# Tuning a minibinder against a Megamimivirinae IF2/IF5 domain protein

The target is the translation initiation factor IF2/IF5 domain-containing protein from Megamimivirinae.

Target sequence: MSQYPYSYDDMLYKLHVTKSAEDNYTKINLPAINVSRKNKLSIISNFFAYSEKLNRKKEDIADFFKRETGVANSINNQDQLIIQGNFNETKCETIMKNYIKQFVMCKQCKGLNSVLVKEDGLTYMECKQCLAKTSMGKI

Starting binder sequence: SNYLYNKFKSMTLDELAKHLDEFSKRVKKAKKVTRENMMEFLMMEDVFDEMVEKKNGGKMNELDMKIFFKFMKLAGYILKKLEEQKNQ

This is the structural model for those sequences.
Amino acid sequence: MSQYPYSYDDMLYKLHVTKSAEDNYTKINLPAINVSRKNKLSIISNFFAYSEKLNRKKEDIADFFKRETGVANSINNQDQLIIQGNFNETKCETIMKNYIKQFVMCKQCKGLNSVLVKEDGLTYMECKQCLAKTSMGKI
Amino acid sequence: SNYLYNKFKSMTLDELAKHLDEFSKRVKKAKKVTRENMMEFLMMEDVFDEMVEKKNGGKMNELDMKIFFKFMKLAGYILKKLEEQKNQ
Repeated sequence: MSQYPYSYDDMLYKLHVTKSAEDNYTKINLPAINVSRKNKLSIISNFFAYSEKLNRKKEDIADFFKRETGVANSINNQDQLIIQGNFNETKCETIMKNYIKQFVMCKQCKGLNSVLVKEDGLTYMECKQCLAKTSMGKI
Repeated sequence: SNYLYNKFKSMTLDELAKHLDEFSKRVKKAKKVTRENMMEFLMMEDVFDEMVEKKNGGKMNELDMKIFFKFMKLAGYILKKLEEQKNQ
């Protein structure tokens, strides 16, 4: 039996998984979030780019922003996210990065190429890179 | 025993972040990366993940995100160094 929690090969694997998260962020080439503010609204002008690159419904991302900001939002006909209130680029970037970590990044391989699927009333993340299926519970 | 894991688990997030910075300097000055260095790195990462999960259900603030990316960059350094050691 091993005297360590991890064998050498397990440690190499785990280090590679941690390293690959950085590589996957670089490969997907997510643009910096652009926020313009008008009256009492904050507009993420390049919101569509995140829906496209993350392979997620824009409505799902918008629902996450609603939960995190605690205020209403809508998506206009230019696919920009319009948030009630004043939210700067730093706050929006943090919210988006948390969305990616929680709902896009594979828990096993840290890949960003994944989909959400529903089975028997529960939601799972299915990674297209390593084929892992991770329970997301009720979201 | 997992003495080192338990030591990290008893730390605050700020203490763990400081230890990660000191560990990074120590590893970058050393002639080679050891198996013990690899284990220490992974135990710190496991503890960090647990702290973030416990604190906010896995939601990360700006500081947490900075630490998260530090782990990713240092893993890259360690892997590069291990490859260089293999070729000597």

All structures here are predicted, and every effect comes from comparing computed interfaces rather than from measurement.

1. The replacement M72N, in the binder's fourth helix, is predicted to leave binding about the same. Methionine rests against target A21 and E22, whereas asparagine only grazes that stretch. Binder K73 picks up a contact with target E22, and binder M39 loses one with target Y6. The starting design remains the parent sequence, the best so far, from which new variants are made.

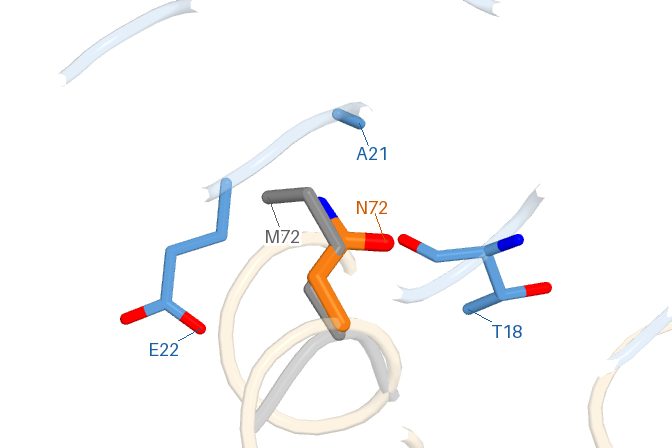
M72N beside target T18, A21 and E22, with the old side chain in gray, the new one in orange and target residues in blue. The close-ups each come from a single predicted structure, whose polar contacts are dashed; the discussion ignores those that don't recur across predictions.

2. M60Q, in the loop before the binder's fourth helix, is predicted to be harmless. Methionine touches target K101 and forms a backbone hydrogen bond to target N98, while glutamine holds no lasting contact. The salt bridge from binder K59 to target E68 also disappears. New contacts from binder M65 and F68 may compensate. The replacement is not kept.

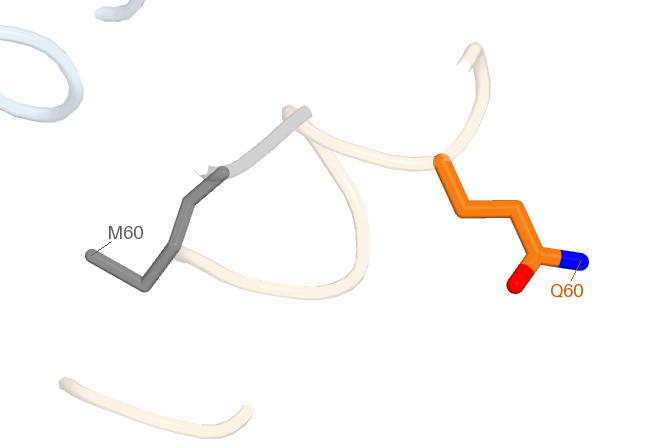
M60Q, with the old binder laid onto the new pose and no target residue near enough to draw.

3. Pairing D46G in the binder's third helix with I78T in its fourth leaves the modelled interaction about as strong. Glycine gives up a hydrogen bond to target Y6, and threonine scarcely reaches target L15, where isoleucine sat. Binder R35 gains a hydrogen bond to the backbone of target Y6, perhaps offsetting these losses. The parent sequence stays.

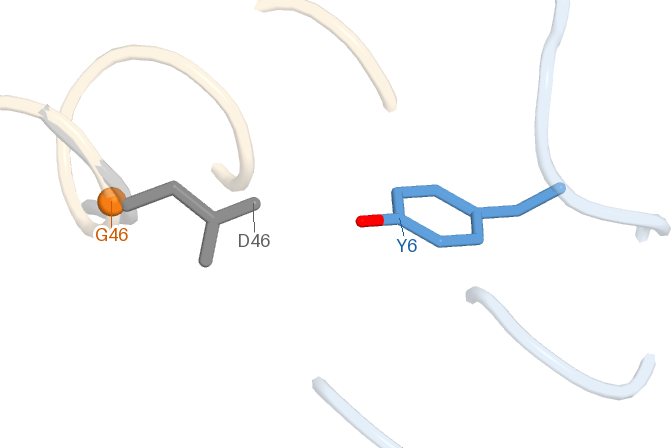
D46G next to target Y6.

4. L42I, in the third helix, has little predicted effect on binding. Both side chains lie against target Y6, M11 and K14, so this patch seems to accept either branching pattern in a hydrophobic residue of the same size. Leucine is retained.

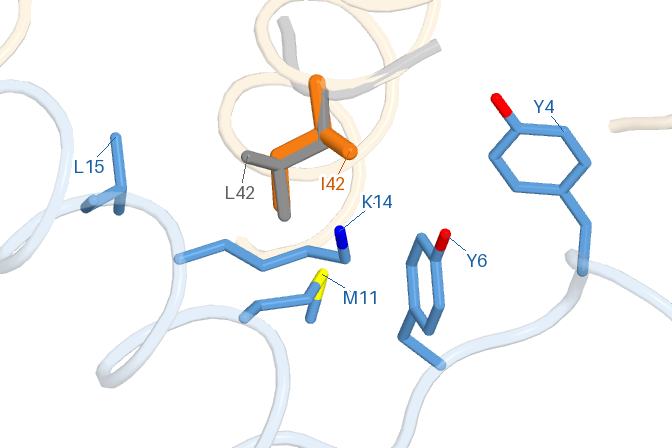
L42I among target Y4, Y6, M11, K14 and L15.

5. M65D, in the fourth helix, is predicted to weaken binding. Methionine lies along target K97 and N98, but aspartate only brushes K97 and forms no salt bridge despite its opposite charge. Binder F68 and F69 also lose their respective contacts with target M105 and Y25. A short, charged side chain probably covers this surface poorly, and the variant is dropped.

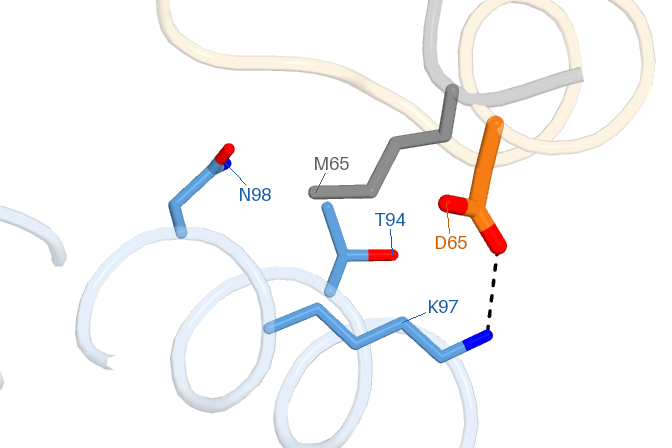
M65D facing target T94, K97 and N98.

6. The third-helix variant M43I is predicted to bind much like the parent sequence. Neither side chain touches the target consistently here, which may explain the indifference, although binder F41 loses its contact with target T18. Methionine stays.

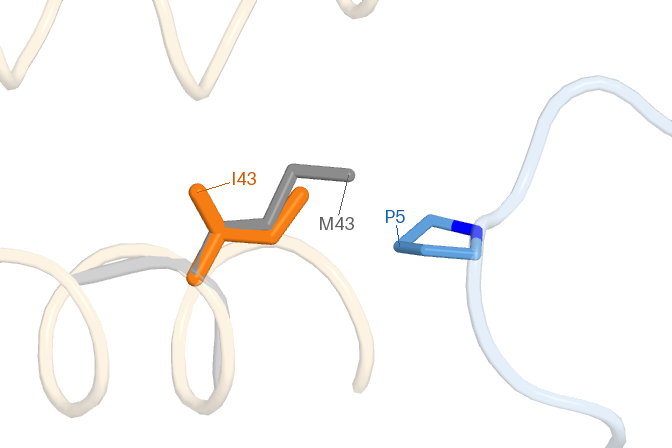
M43I near target P5.

7. M72S, in the fourth helix, is predicted to bind far more tightly. Where methionine leaned on target A21 and E22, serine hydrogen-bonds to the target backbone at T18, K19 and E22 and still touches E22. Binder F68 now reaches target A21, while binder F69 and K73 meet target E22. A plausible reading is that a residue more compact than methionine or asparagine lets the helices settle together. This variant becomes the parent sequence.

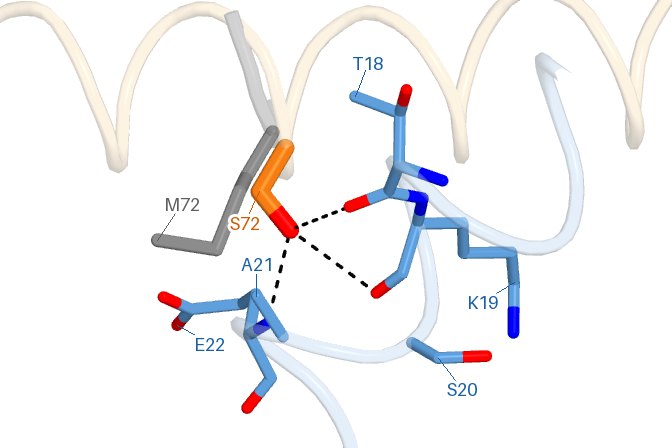
M72S alongside the target stretch from T18 to E22.

8. Together, R35K in the third helix and S72P in the fourth are predicted to be harmless. Lysine preserves arginine's contacts with target Y8 and M11. Proline loses serine's hydrogen bonds but nestles against target T18 and E22, while binder F68 and F69 let go of target A21 and E22. This suggests that compactness at position 72 matters more than the hydroxyl, though proline is not tested alone. Neither replacement is kept.

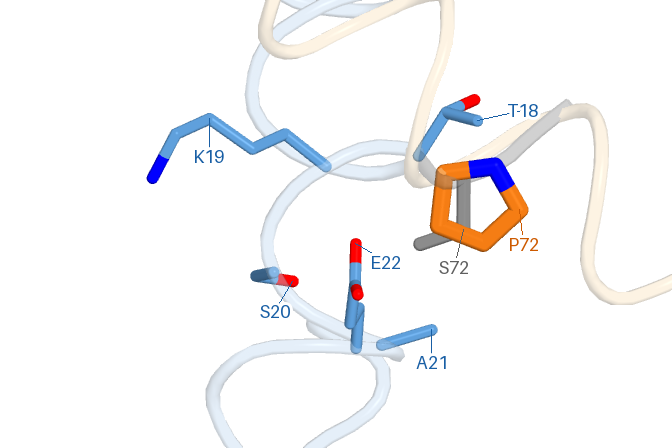
S72P with target T18, K19, S20, A21 and E22.

9. With L42A in the third helix, the modelled interaction gets much weaker. Leucine contacts target M11 and K14, whereas alanine touches Y6 and K14. Binder M38 also loses target L12, although binder D46 gains a salt bridge to target K14. This parent sequence may depend on the lost hydrophobic packing, but the contacts alone do not explain so large an effect. Leucine stays.

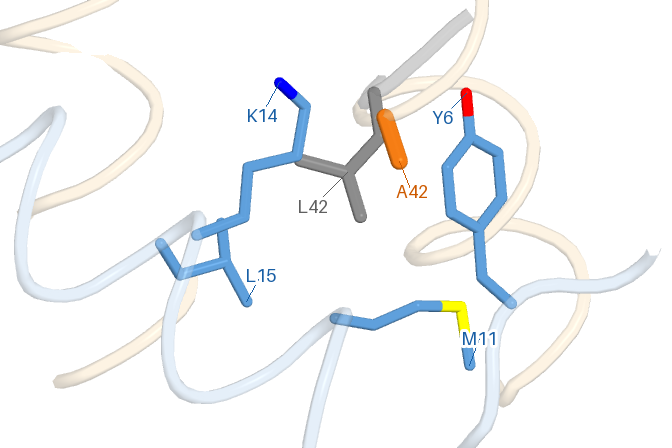
L42A amid target Y6, M11, K14 and L15.

10. D46E, in the third helix, is predicted to neither improve nor impair binding. Aspartate hydrogen-bonds to target Y4 in the parent sequence, while the longer glutamate merely skims target Y6. That bond appears dispensable, and the parent sequence is unchanged.

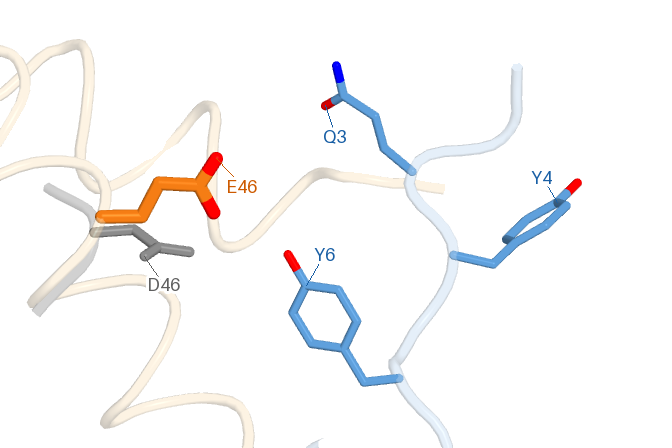
D46E near target Q3, Y4 and Y6.

11. F69M, in the fourth helix, is predicted to impair binding. Phenylalanine spans target E22 and Y25, but methionine keeps only E22, and binder M65 loses contact with target N98. A flat aromatic ring probably suits the target's tyrosine better than a flexible chain does. The variant is set aside.

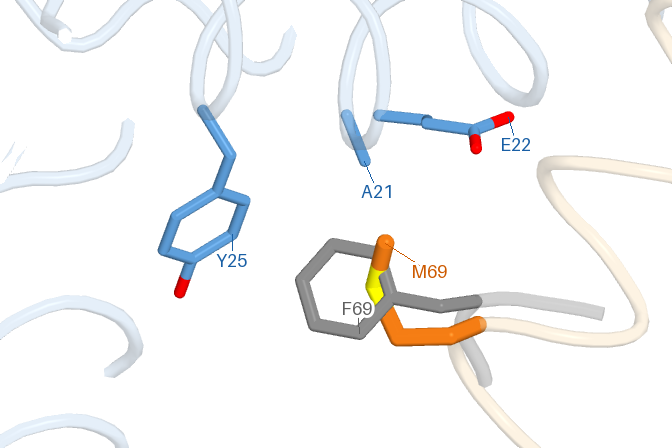
F69M opposite target A21, E22 and Y25.

12. A75Q, also in the fourth helix, is predicted to be very harmful. Alanine fits closely against target L15, T18 and K19. With glutamine, the binder cannot be placed reliably on the target, so its new contacts are unknown. The likely cause is a lack of room for a long polar side chain, and alanine is retained.

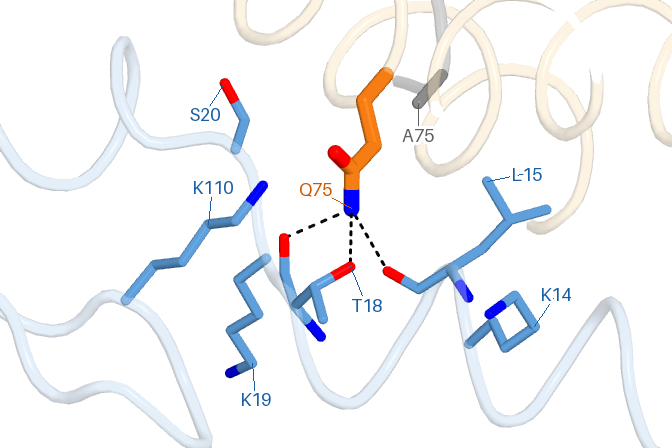
A75Q with target K14, L15, T18, K19, S20 and K110.

13. The fourth-helix replacement K73M makes little difference to predicted binding. Lysine and methionine both rest against target E22, suggesting that this contact relies on the side chain's nonpolar length more than on a positive charge. The replacement is not carried forward.

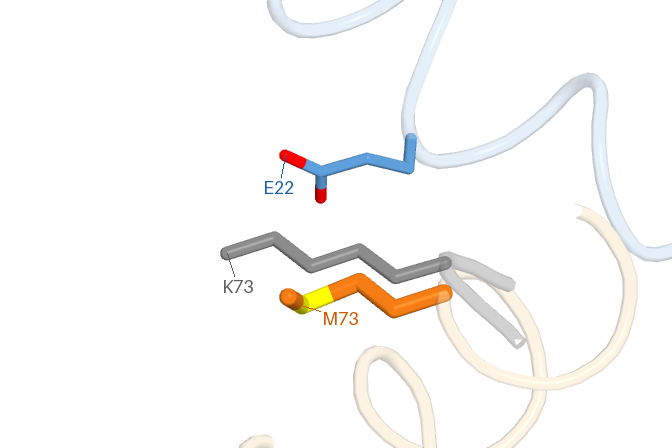
K73M beside target E22.

14. L63F and F68Y, made together in the fourth helix, are predicted to improve binding. Binder position 63 has no persistent target contact before or after, and tyrosine at 68 touches target A21 just as phenylalanine did. The contacts do not explain the gain, and neither replacement can be credited alone. Both enter the parent sequence.

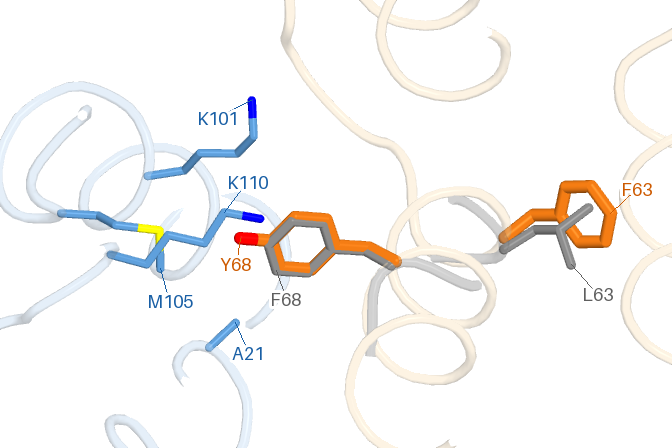
F68Y and L63F, shown with target A21, K101, M105 and K110.

15. With M65F in the fourth helix, the modelled interaction gets stronger. Phenylalanine covers the same target residues as methionine: T94, K97 and N98. Elsewhere, binder S72 gains packing against target E22, and binder G58 loses a backbone hydrogen bond to target K101. A broad, rigid ring may cover the nonpolar parts of this patch more fully, consistent with aspartate faring poorly here. The parent sequence now includes F65.

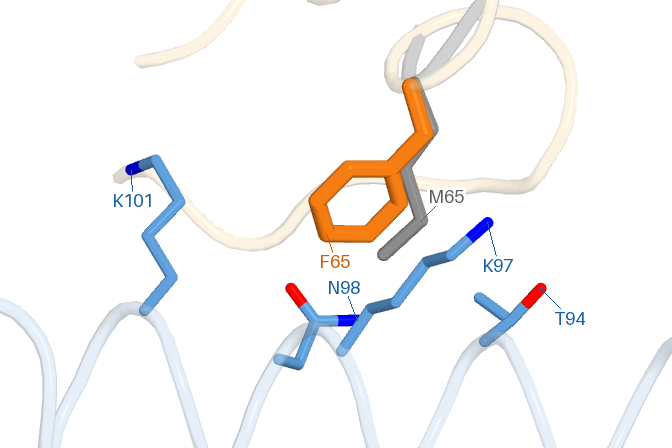
M65F against target T94, K97, N98 and K101.

16. The fourth-helix variant Y68P is predicted to bind more weakly. Proline gives up tyrosine's contact with target A21, binder F69 loses target A21 and Y25, and binder D46 loses its hydrogen bond to target Y4. New polar links from binder E45 to target K110 and binder G58 to target K101 apparently cannot compensate. Proline removes the ring and may also distort the helix here, so tyrosine stays.

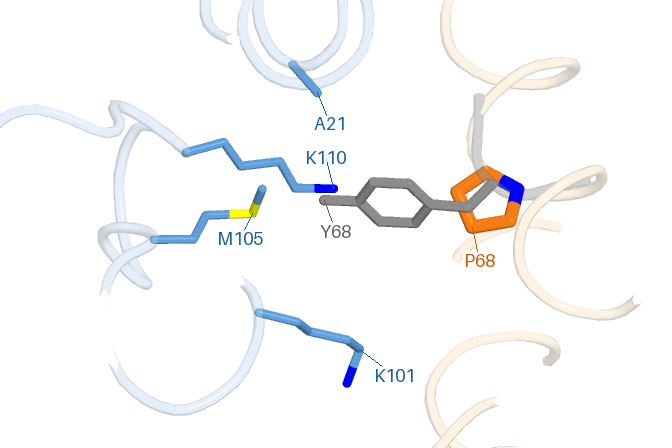
Y68P with target A21, K101, M105 and K110.

17. L42A, tried again in the third helix of the updated parent sequence, is predicted to be harmless. Alanine again loses target M11 while touching Y6 and K14, and binder D46 again forms a salt bridge with target K14. This time, however, binder M38 keeps its contact with target L12. The replacements adopted since variant 9 may steady the interface enough to tolerate a smaller residue. With no gain predicted, leucine is retained.

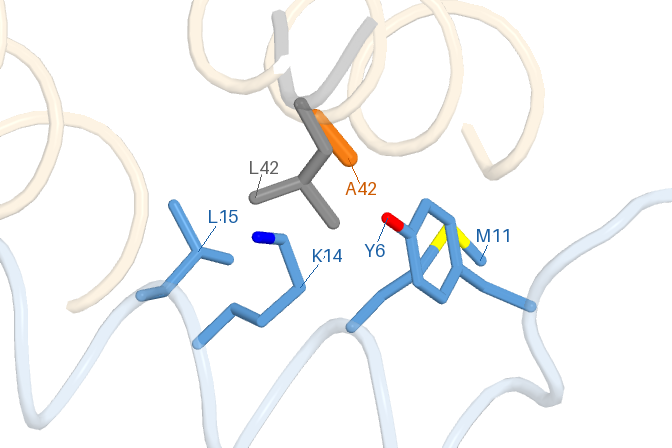
L42A in the updated parent sequence, with target Y6, M11, K14 and L15.

18. E45N, in the third helix, leaves predicted binding about level. Glutamate both touches and hydrogen-bonds to target T18, which the shorter asparagine hardly reaches. Binder G58 regains its backbone hydrogen bond to target K101, possibly balancing the loss. The variant is not adopted.

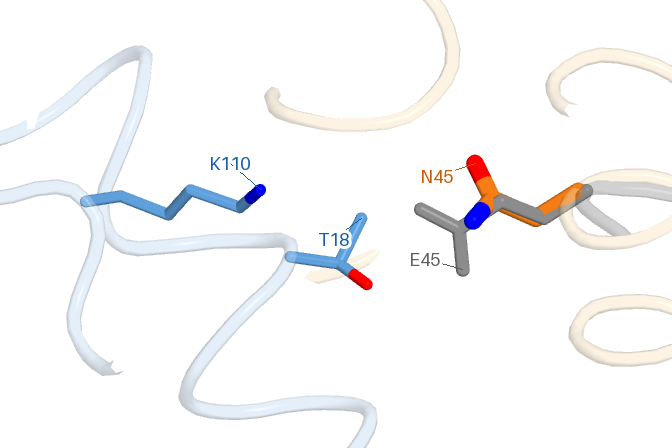
E45N near target T18 and K110.

19. L82I, late in the fourth helix, is predicted to be neutral. Leucine only grazes target Y8, L12 and L15, and isoleucine is similarly loose against Y8 and L12. Binder F69 loses target A21 without evident cost. Position 82 seems peripheral, and the parent sequence stands.

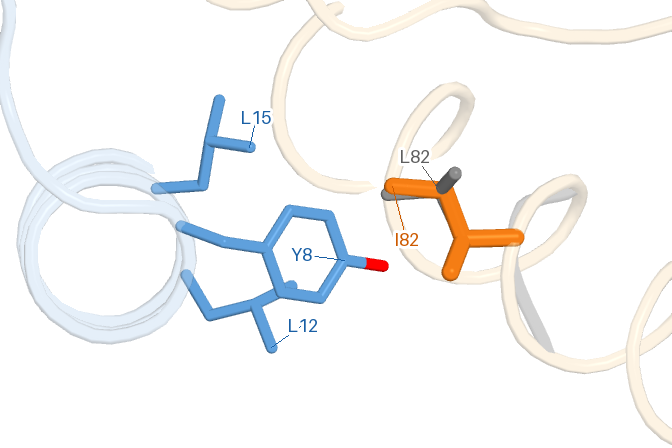
L82I near target Y8, L12 and L15.

The best design overall carries L63F, M65F, F68Y and M72S, and is predicted to bind far more tightly than the starting design, with a confidently modelled interface.

Final binder sequence: SNYLYNKFKSMTLDELAKHLDEFSKRVKKAKKVTRENMMEFLMMEDVFDEMVEKKNGGKMNEFDFKIYFKFSKLAGYILKKLEEQKNQ

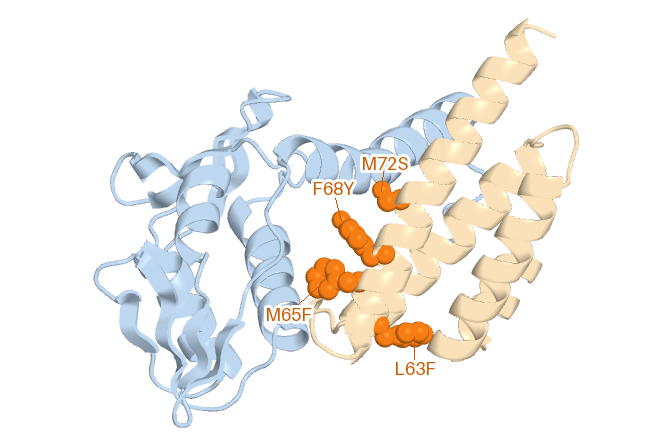
The final complex, with the target in pale blue, the binder in pale orange and the side chains that differ from the start as orange spheres.

The predictions favor a binder whose fourth helix lies close along the target helix from L15 to Y25. That calls for compact residues at binder positions 72 and 75: serine at 72 gives the largest predicted gain, and alanine fits at 75. Nearby, they favor aromatic rings, with binder F65 over target T94, K97 and N98, and binder F69 against target E22 and Y25. Binder Y68, beside target A21, is favored together with F63, though their separate contributions are unknown.

In the models, binder M38, M39, F41 and L42 cover the target's largely hydrophobic stretch from Y4 to L15, with binder I78 and L79 also meeting L15. Leucine is the safer choice at position 42, since alanine is tolerated only in the later design. The polar contacts of binder E45, D46 and the loop at 59 and 60 appear more negotiable. The predictions argue against a long side chain at 75, a short acidic one at 65, proline at 68 and losing the aromatic ring at 69.